Antibody swaps against a Haliscomenobacter transport-associated protein

The target, a transport-associated protein from Haliscomenobacter (possibly one domain of it): MISDEVLQPIEIQKKDIELALAGNESLDTNDIEVIVSGSNVKLVGQVNTWLQREEAGRIASNAAGVKSLDNELMVTFNEEYVY

The starting antibody Fv: VH: QVQLQQSGADLVRPGASVKLSCTASGFDVDFFYMHWVKQRPEQGLEWIGRINLVIGDIKYAPKFQDKATLTADTSSNTAYLQLSSLTSEDTAVYYCGRSPSLSSWGQGTTLTVSS VL: DIVMTQSQKLMSTSVGDRVSITCKASQIVEYYLAWYQQKPGQSPKPLIYLMSIRYTGVPDRFTGSGSGTDFTLTINNVQSDDLADYFCLQYDDDLGTFGAGTKLELK

Structure prediction before any mutation:
Amino acid sequence: MISDEVLQPIEIQKKDIELALAGNESLDTNDIEVIVSGSNVKLVGQVNTWLQREEAGRIASNAAGVKSLDNELMVTFNEEYVY
Amino acid sequence: QVQLQQSGADLVRPGASVKLSCTASGFDVDFFYMHWVKQRPEQGLEWIGRINLVIGDIKYAPKFQDKATLTADTSSNTAYLQLSSLTSEDTAVYYCGRSPSLSSWGQGTTLTVSS
Amino acid sequence: DIVMTQSQKLMSTSVGDRVSITCKASQIVEYYLAWYQQKPGQSPKPLIYLMSIRYTGVPDRFTGSGSGTDFTLTINNVQSDDLADYFCLQYDDDLGTFGAGTKLELK
């Protein structure tokens, strides 16, 4: 018996993560792919700064039902900084 | 910063195949879904399919399942749309776009299929 | 397939007006609804995603709203530069579908 009451597992809602990311003005969520697999969330894509990568990860990991986060966002440099 | 540059206009004969290209700058093509969309005059926009190499996912709209083949080449940062067994119904402008939500579009490639 | 219906194919307006362009889905789409503007000879320009979020650089006179199956793009204080075709896109499933478009023109 996994509980003393009938508890339904909290399913991760991909849209809730996407809306939360879009609500953060420091992030350009058009550069972030959210992938949900069971209780795991993966972030793929790119951001401009390490702070943005950590903030995106924080937002995703705080979503209901998330038990693990795989943050694979790349921190990129625009062309002016990569020479 | 994000840009999608598509191959130039093409004129082909019925029954041939064509491969249209979409070269990305400002991001790596393998990390995002790349989408293809067909637009005919007065007939609107039709989604063809999508590809993401890192996720390993390729999907086609049913209408295009036997018409289109999507590939991508990470070394050239280019996505490709191959169309086979061309007919006059394939005459259209073809766009590539990047996920999420088609936030960036290429300039379009005009394909004309004429006998 | 989810069918997106834009019942108004042509809308006439005047500079300074408020215009509402509607899009109806054949089944519930929730938040995965986007809007695009297209002028002749150009690729579509993104306006709104996730039903109500403006893309960077889109003026705040463009607003998206709706729920379930009924969605609206509202243009406040219409300007001559806003005269274009407007398309909705649902992308709730892996199979995106577009509305047929609404052309906005001057009276």
């Amino acid at each position: 018996m996994i509980s003393d009451e009938v508890l339904q597992p909290i399913e991760i809602q991909k849209k809730d993560i996407e809306l939360a990311l879009a609500g953060n003005e420091s992030l350009d969520t058009n550069d972030i792919e959210v992938i949900v697999s069971g209780s795991n969330v993966k972030l793929v894509g790119q951001v401009n700064t390490w702070l943005q990568r950590e903030e995106a990860g924080r937002i995703a990991s705080n979503a209901a039902g998330v038990k693990s986060l795989d943050n694979e966002l790349m921190v990129t440099f625009n062309e002016e900084y990569v020479y | 910063q994000v840009q999608l540059q598509q191959s130039g206009a093409d004129l082909v004969r019925p029954g041939a195949s064509v491969k249209l290209s979409c070269t990305a700058s400002g991001f790596d093509v393998d990390f995002f879904y790349m989408h293809w969309v067909k637009q005919r005059p007065e007939q609107g926009l039709e989604w063809i399919g999508r590809i993401n190499l890192v996720i390993g996912d390729i999907k086609y709209a049913p209408k295009f399942q036997d018409k289109a083949t999507l590939t991508a080449d990470t070394s050239s940062n280019t996505a490709y749309l191959q169309l086979s067994s061309l007919t006059s119904e394939d005459t259209a402008v073809y766009y590539c776009g990047r996920s999420p939500s088609l936030s960036s579009w290429g300039q379009g490639t005009t394909l004309t299929v004429s006998s | 397939d989810i069918v997106m219906t834009q019942s108004q194919k042509l809308m006439s307006t005047s500079v300074g007006d408020r215009v509402s362009i509607t899009c109806k889905a054949s089944q519930i789409v929730e938040y995965y609804l986007a809007w695009y503007q297209q002028k002749p000879g150009q690729s579509p320009k993104p306006l709104i995603y996730l039903m109500s979020i403006r893309y960077t650089g889109v003026p705040d006179r463009f607003t998206g709203s709706g729920s379930g199956t009924d969605f609206t793009l509202t243009i406040n204080n219409v300007q001559s530069d806003d005269l274009a075709d407007y398309f909705c896109l649902q992308y709730d499933d892996d199979l995106g579908t577009f509305g047929a478009g609404t052309k906005l023109e001057l009276k």

The site spans helical residues K14, K15, E18, L19 and A22, loop residues D28 to D31 and N48, and strand residues E33, V44 to Q46, M74 and T76. Antibody residues are marked HC (heavy chain) or LC (light chain) and numbered sequentially along each chain; unmarked residues are the target's. All structures and binding effects here are computed predictions, not measurements. Each trial alters the parent sequence, the best design so far.

Trial 1. If HC G26->A / HC F32->L were made, would binding suffer? The glycine backbone hydrogen-bonds to Q46, and the phenylalanine rests against D31, G45 and Q46. Result: Yes, predicted binding would suffer badly. No reliable pose emerges, so contacts cannot explain the loss or assign it to either swap.

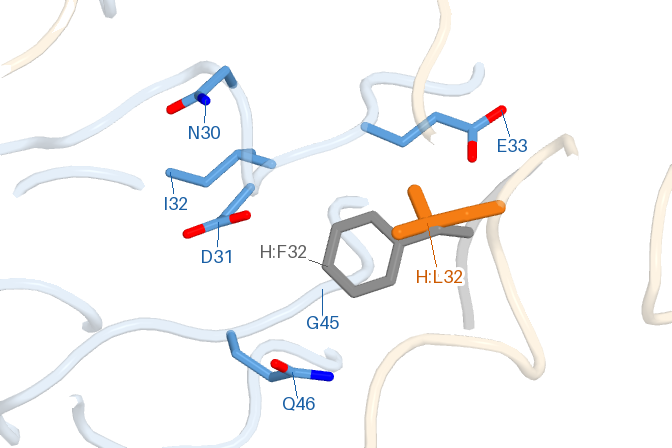
HC F32->L beside target D31, G45 and Q46, with the old side chain gray, the new one orange and target residues blue. The close-ups each come from a single predicted structure, whose polar contacts are dashed; the text goes by what most predictions agree on, which may be fewer bonds.

Trial 2. Does HC Y33->F / LC Y55->F leave binding unchanged? HC Y33 makes a backbone hydrogen bond to E33, and LC Y55 lies against N30. Result: Yes, predicted binding is about the same, and the parent sequence stays. Both contacts survive, HC F33 adds packing with E33 and I35, and HC P100 reaches E33. Neither hydroxyl seems essential.

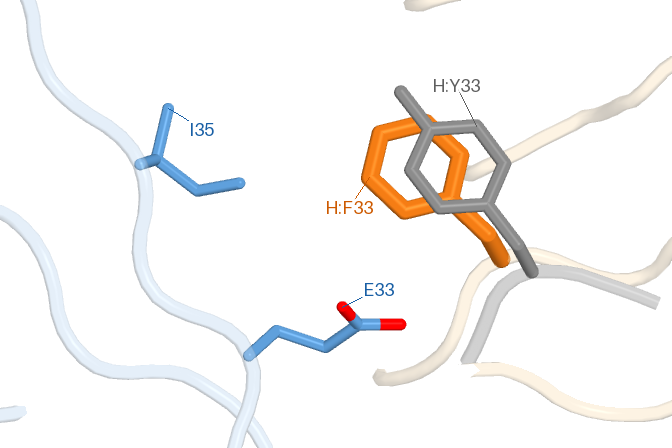
HC Y33->F with target E33 and I35.

Trial 3. Does HC S99->Y / LC L50->M retain, exceed or fall short of the parent sequence's binding? The serine hydrogen-bonds to E33, and the leucine sits against E18 and L19. Result: It is predicted to fall far short. The antibody has no dependable placement. Tyrosine may crowd the serine's space, or methionine may fit the helix poorly.

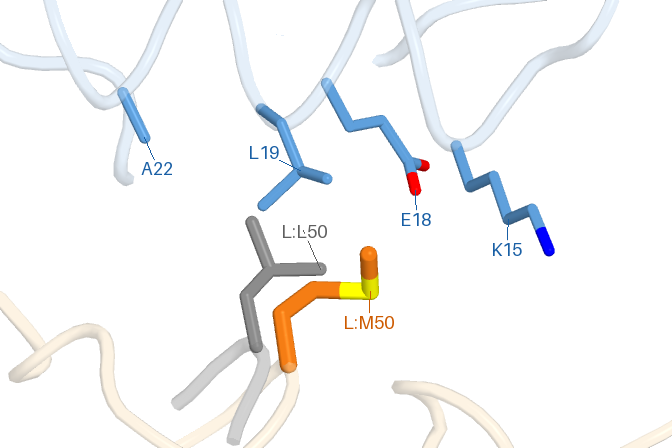
LC L50->M with target K15, E18, L19 and A22.

Trial 4. Would binding suffer with HC F32->L / HC P100->N? The phenylalanine covers D31, G45 and Q46, while the proline meets N30. Result: Yes, modelled binding would suffer. The new contacts are uncertain. Leucine at HC 32 now features in two losses and may suit the spot poorly, though it is never tested alone.

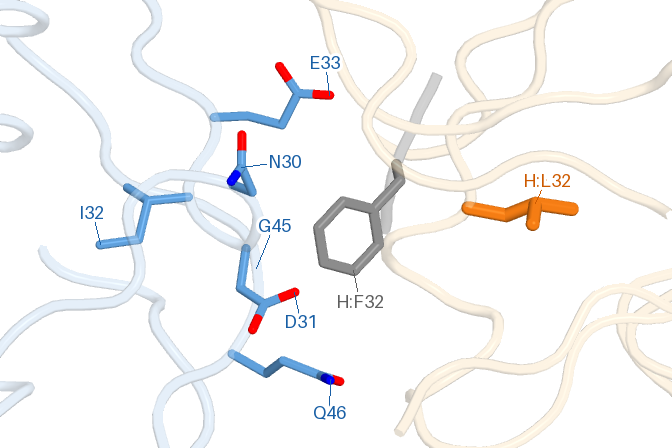
HC F32->L, overlaid on the earlier pose, with target D31, G45 and Q46.

Trial 5. Is binding unchanged by HC F32->T / LC Y31->D? The phenylalanine contacts D31, G45 and Q46, and the tyrosine leans on K15 and L19. Result: No, predicted binding drops sharply. No clear pose forms. Aspartate may be a poor cover for nonpolar L19, but the two swaps cannot be separated here.

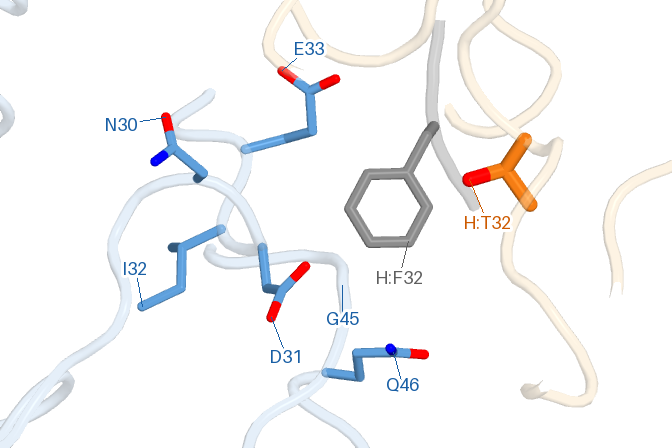
HC F32->T, overlaid on the earlier pose, with target D31, G45 and Q46.

Trial 6. Does HC F27->H / LC L50->A match, beat or trail the parent sequence? The phenylalanine only grazes Q46, and the leucine contacts E18 and L19. Result: It trails far behind in computed binding. The pose is unresolved. Alanine may leave a gap against the helix, and HC F27 may be supporting its own loop.

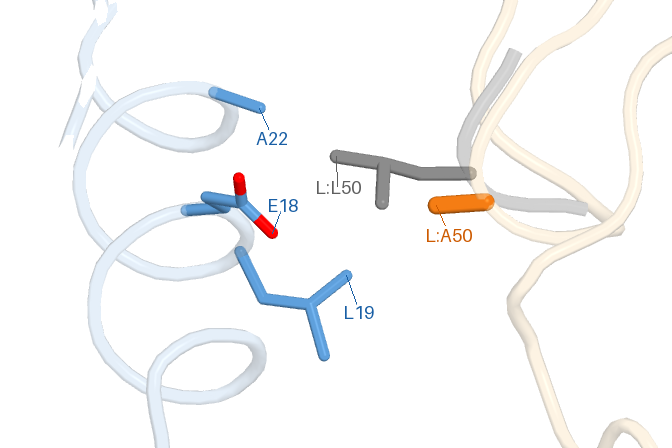
LC L50->A, overlaid on the earlier pose, with target E18, L19 and A22.

Trial 7. If HC F27->S / LC Y31->R were made, would binding suffer? The phenylalanine brushes Q46, and the tyrosine lies along K15 and L19. Result: Yes, a large loss is predicted. Without a trustworthy pose the cause is conjecture: arginine could repel K15, and serine could loosen the HC loop.

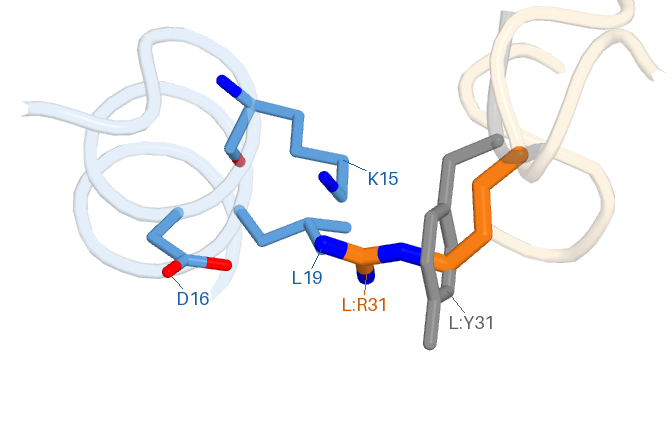
LC Y31->R, overlaid on the earlier pose, with target K15, D16 and L19.

Trial 8. Does HC R98->K / LC E30->K leave binding unchanged? The arginine forms a salt bridge with D31 and hydrogen-bonds to the N30 backbone; the glutamate packs and pairs with K15. Result: No, expected binding falls steeply. No convincing complex appears. Charge reversal beside K15 is plausibly repulsive, and lysine may not reproduce arginine's spread of hydrogen bonds.

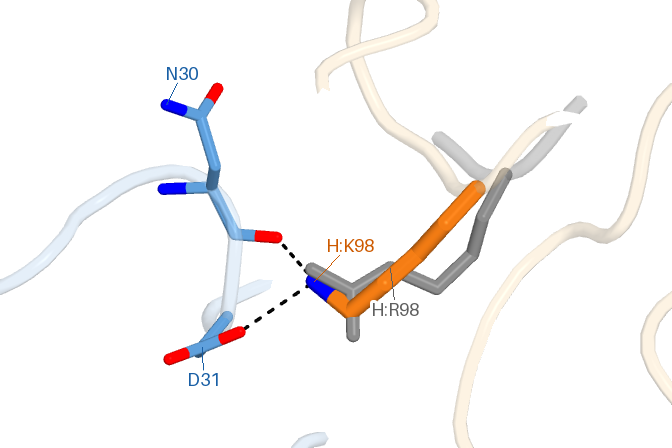
HC R98->K with target N30 and D31.

Trial 9. Does HC D28->K / HC P100->K retain, exceed or fall short of the parent sequence's binding? The aspartate scarcely reaches M74, and the proline rests on N30. Result: It exceeds it in predicted binding and becomes the parent sequence. HC K28 packs against M74, and HC K100 forms a salt bridge with E18 despite the like charge of nearby K14. HC S99 trades its hydrogen bond to E33 for the N30 backbone, and HC S101 also bonds to N30. The added packing, the charge pairing or both may account for the gain.

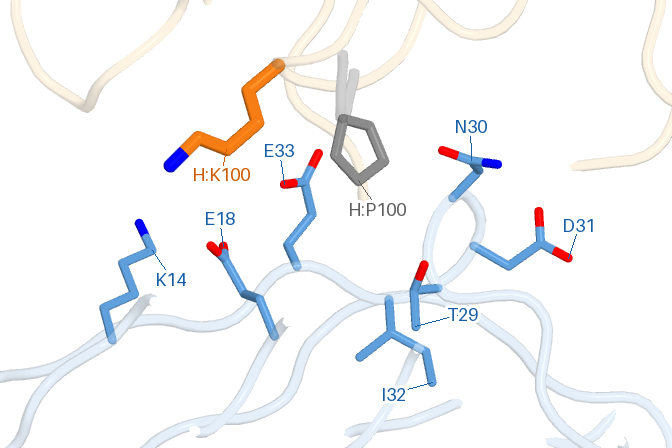
HC P100->K with target K14, E18, N30 and E33.

Trial 10. Would binding suffer with HC S103->D / LC L50->R? The serine sits against N30, and the leucine against E18 and L19. Result: Yes, computed binding would suffer greatly. No pose is reliable, but burying new charges may be costly. All three pairs that replace LC L50 fare badly, suggesting that leucine's shape matters.

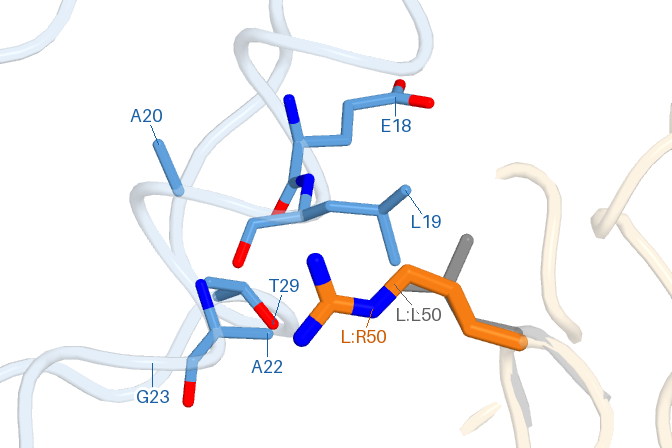
LC L50->R, overlaid on the earlier pose, with target E18, L19 and A22.

Trial 11. Is binding unchanged by HC F32->Q / HC R98->H? The phenylalanine covers D31, G45 and Q46, and the arginine holds D31 and the N30 backbone. Result: No, predicted binding goes down. Glutamine packs only against G45, and histidine just skims D31 and Q46. The antibody shifts, gaining contacts at I32 and E33 and losing some at V44, Q46 and M74. The missing D31 salt bridge is a likely contributor.

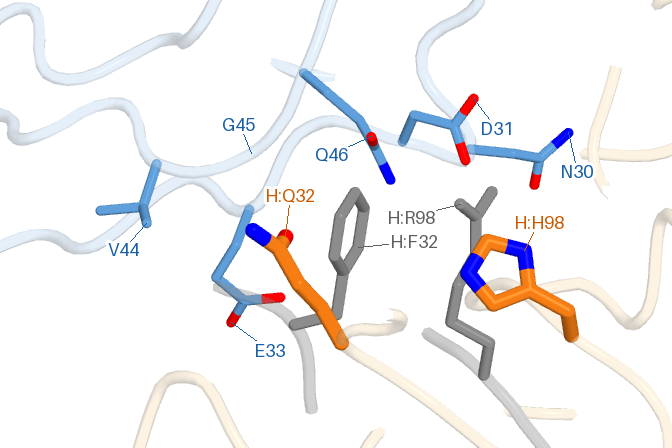
HC F32->Q / HC R98->H with target N30, D31, G45 and Q46.

Trial 12. Does HC K28->T / HC F32->I match, beat or trail the parent sequence? The lysine lies on M74, and the phenylalanine on D31, G45 and Q46. Result: It roughly matches it in modelled binding and is not kept. Threonine grazes T76, and isoleucine meets G45. In a shifted pose, HC F31 leaves V44 and M74 and HC G26 releases Q46, while HC V29 reaches T76, HC Y33 gains a bond to E33 and HC S99 packs against N30. These gains and losses may cancel.

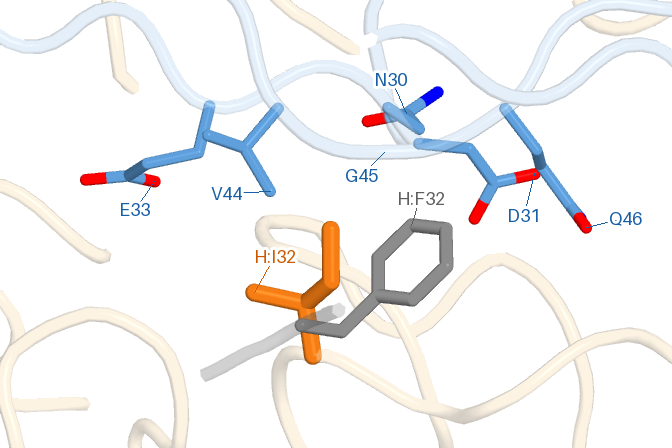
HC F32->I with target D31, V44, G45 and Q46.

Trial 13. If LC Y31->W / LC D93->E were made, would binding suffer? The tyrosine contacts K15 and L19, and the aspartate forms a salt bridge with K14. Result: No, predicted binding would hold about steady, and the parent sequence stays. Both new residues keep those contacts, and HC I55 picks up V44. Aromatic character and negative charge seem to matter more here than exact size.

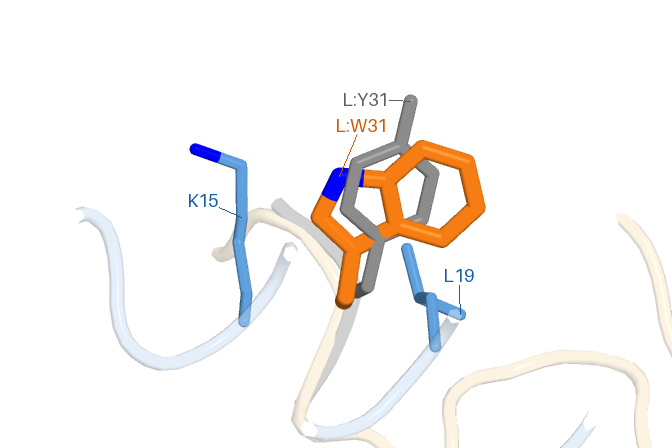
LC Y31->W with target K15 and L19.

Trial 14. Does HC F32->T / LC Y55->Q leave binding unchanged? The phenylalanine rests on D31, G45 and Q46, and the tyrosine on N30. Result: No, predicted binding goes up, and both swaps are carried forward. Threonine hydrogen-bonds to D31, while glutamine only brushes N30. As the pose moves, HC F31 leaves V44 for packing and a backbone hydrogen bond with Q46, and HC R98 pairs with target D28. HC G26 loses Q46, and HC K28 loses M74. A small hydroxyl side chain may suit acidic D31 better than a ring does. The loss in trial 5 therefore probably reflects LC Y31->D or the different parent sequence.

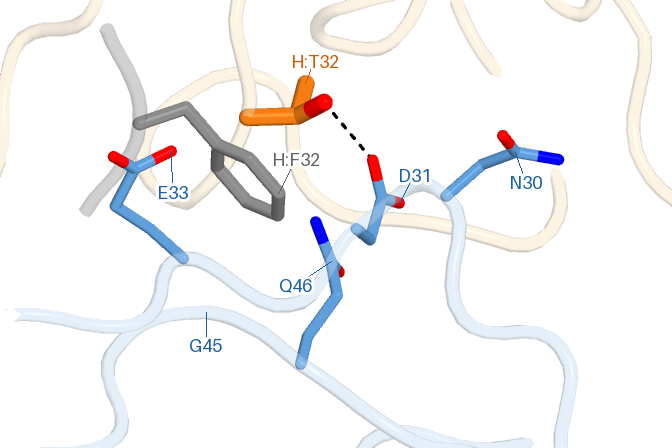
HC F32->T with target N30, D31, G45 and Q46.

Trial 15. Does HC G26->L / HC F31->Y retain, exceed or fall short of the parent sequence's binding? The glycine now grazes N48; the phenylalanine covers G45, Q46 and M74, with a backbone hydrogen bond to Q46. Result: It exceeds it in computed binding and becomes the parent sequence. Leucine lightly touches N48 and T76, and tyrosine keeps the phenylalanine's contacts. HC K28 regains M74 and HC I55 meets V44, while HC R98 loses target D28. Closer seating on the strands may help, but the swapped residues' own contacts do not explain the gain.

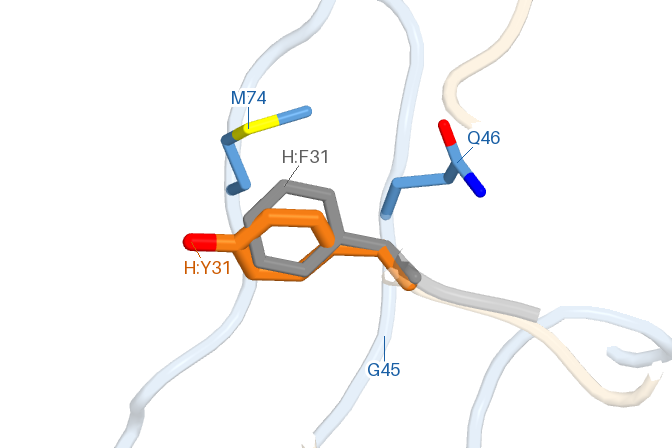
HC F31->Y with target G45, Q46 and M74.

Trial 16. Would binding suffer with LC Q55->F / LC D94->T? The glutamine now hydrogen-bonds to N30, and the aspartate has no lasting target contact. Result: No, binding is expected to hold about steady, and the swaps are not kept. Phenylalanine skims N30, threonine finds no stable partner, and LC Y49 loses T29 and N30. The contacts do not explain why these losses cost so little.

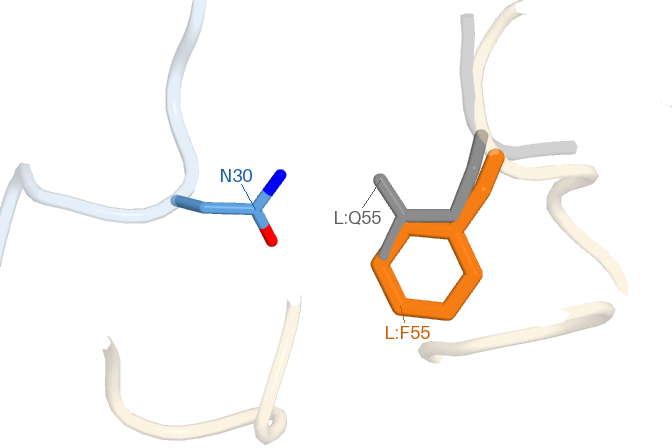
LC Q55->F with target N30.

The best design comes from trial 15 and carries HC G26->L / HC D28->K / HC F31->Y / HC F32->T / HC P100->K / LC Y55->Q. Its predicted binding is far better than the starting design's, with moderate confidence in the modelled interface.

Its sequence: VH: QVQLQQSGADLVRPGASVKLSCTASLFKVDYTYMHWVKQRPEQGLEWIGRINLVIGDIKYAPKFQDKATLTADTSSNTAYLQLSSLTSEDTAVYYCGRSKSLSSWGQGTTLTVSS VL: DIVMTQSQKLMSTSVGDRVSITCKASQIVEYYLAWYQQKPGQSPKPLIYLMSIRQTGVPDRFTGSGSGTDFTLTINNVQSDDLADYFCLQYDDDLGTFGAGTKLELK

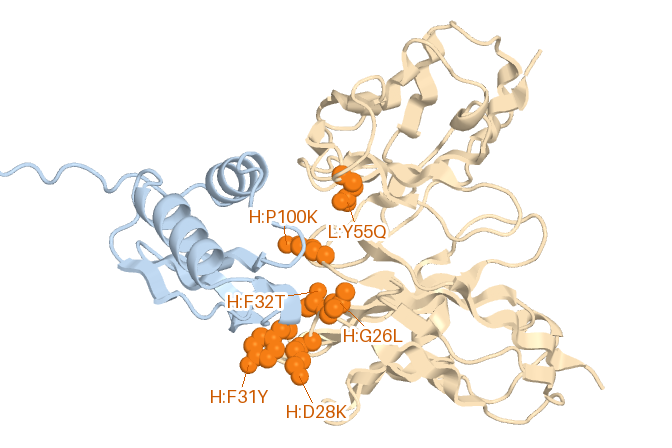
The whole final complex, with the target pale blue, the antibody pale orange and side chains that differ from the start as orange spheres.

What does this target want from a binder? Because swaps come in pairs, preferences at single positions are inferences. On the strands, the predictions favor an aromatic at HC 31 over G45, Q46 and M74, a long side chain at HC 28 against M74, and nonpolar HC I55 by V44. At the loop, they favor arginine at HC 98 and threonine at HC 32 for D31. Serines at HC 99, 101 and 103 surround N30, joined by LC Y49 and the more tolerant LC 55. Lysine at HC 100 supplies an acid's partner, pairing with E33 in the final model.

Along the helix, the predictions favor aromatics at LC 31 and LC 32 by K15 and E18, aliphatic side chains at LC 50 and LC 53, and an acid at LC 93 for K14. They argue against a charge at LC 31 or HC 103, a positive residue at LC 30, bulk at HC 99, leucine at HC 32, and replacing HC F27, HC R98 or LC L50.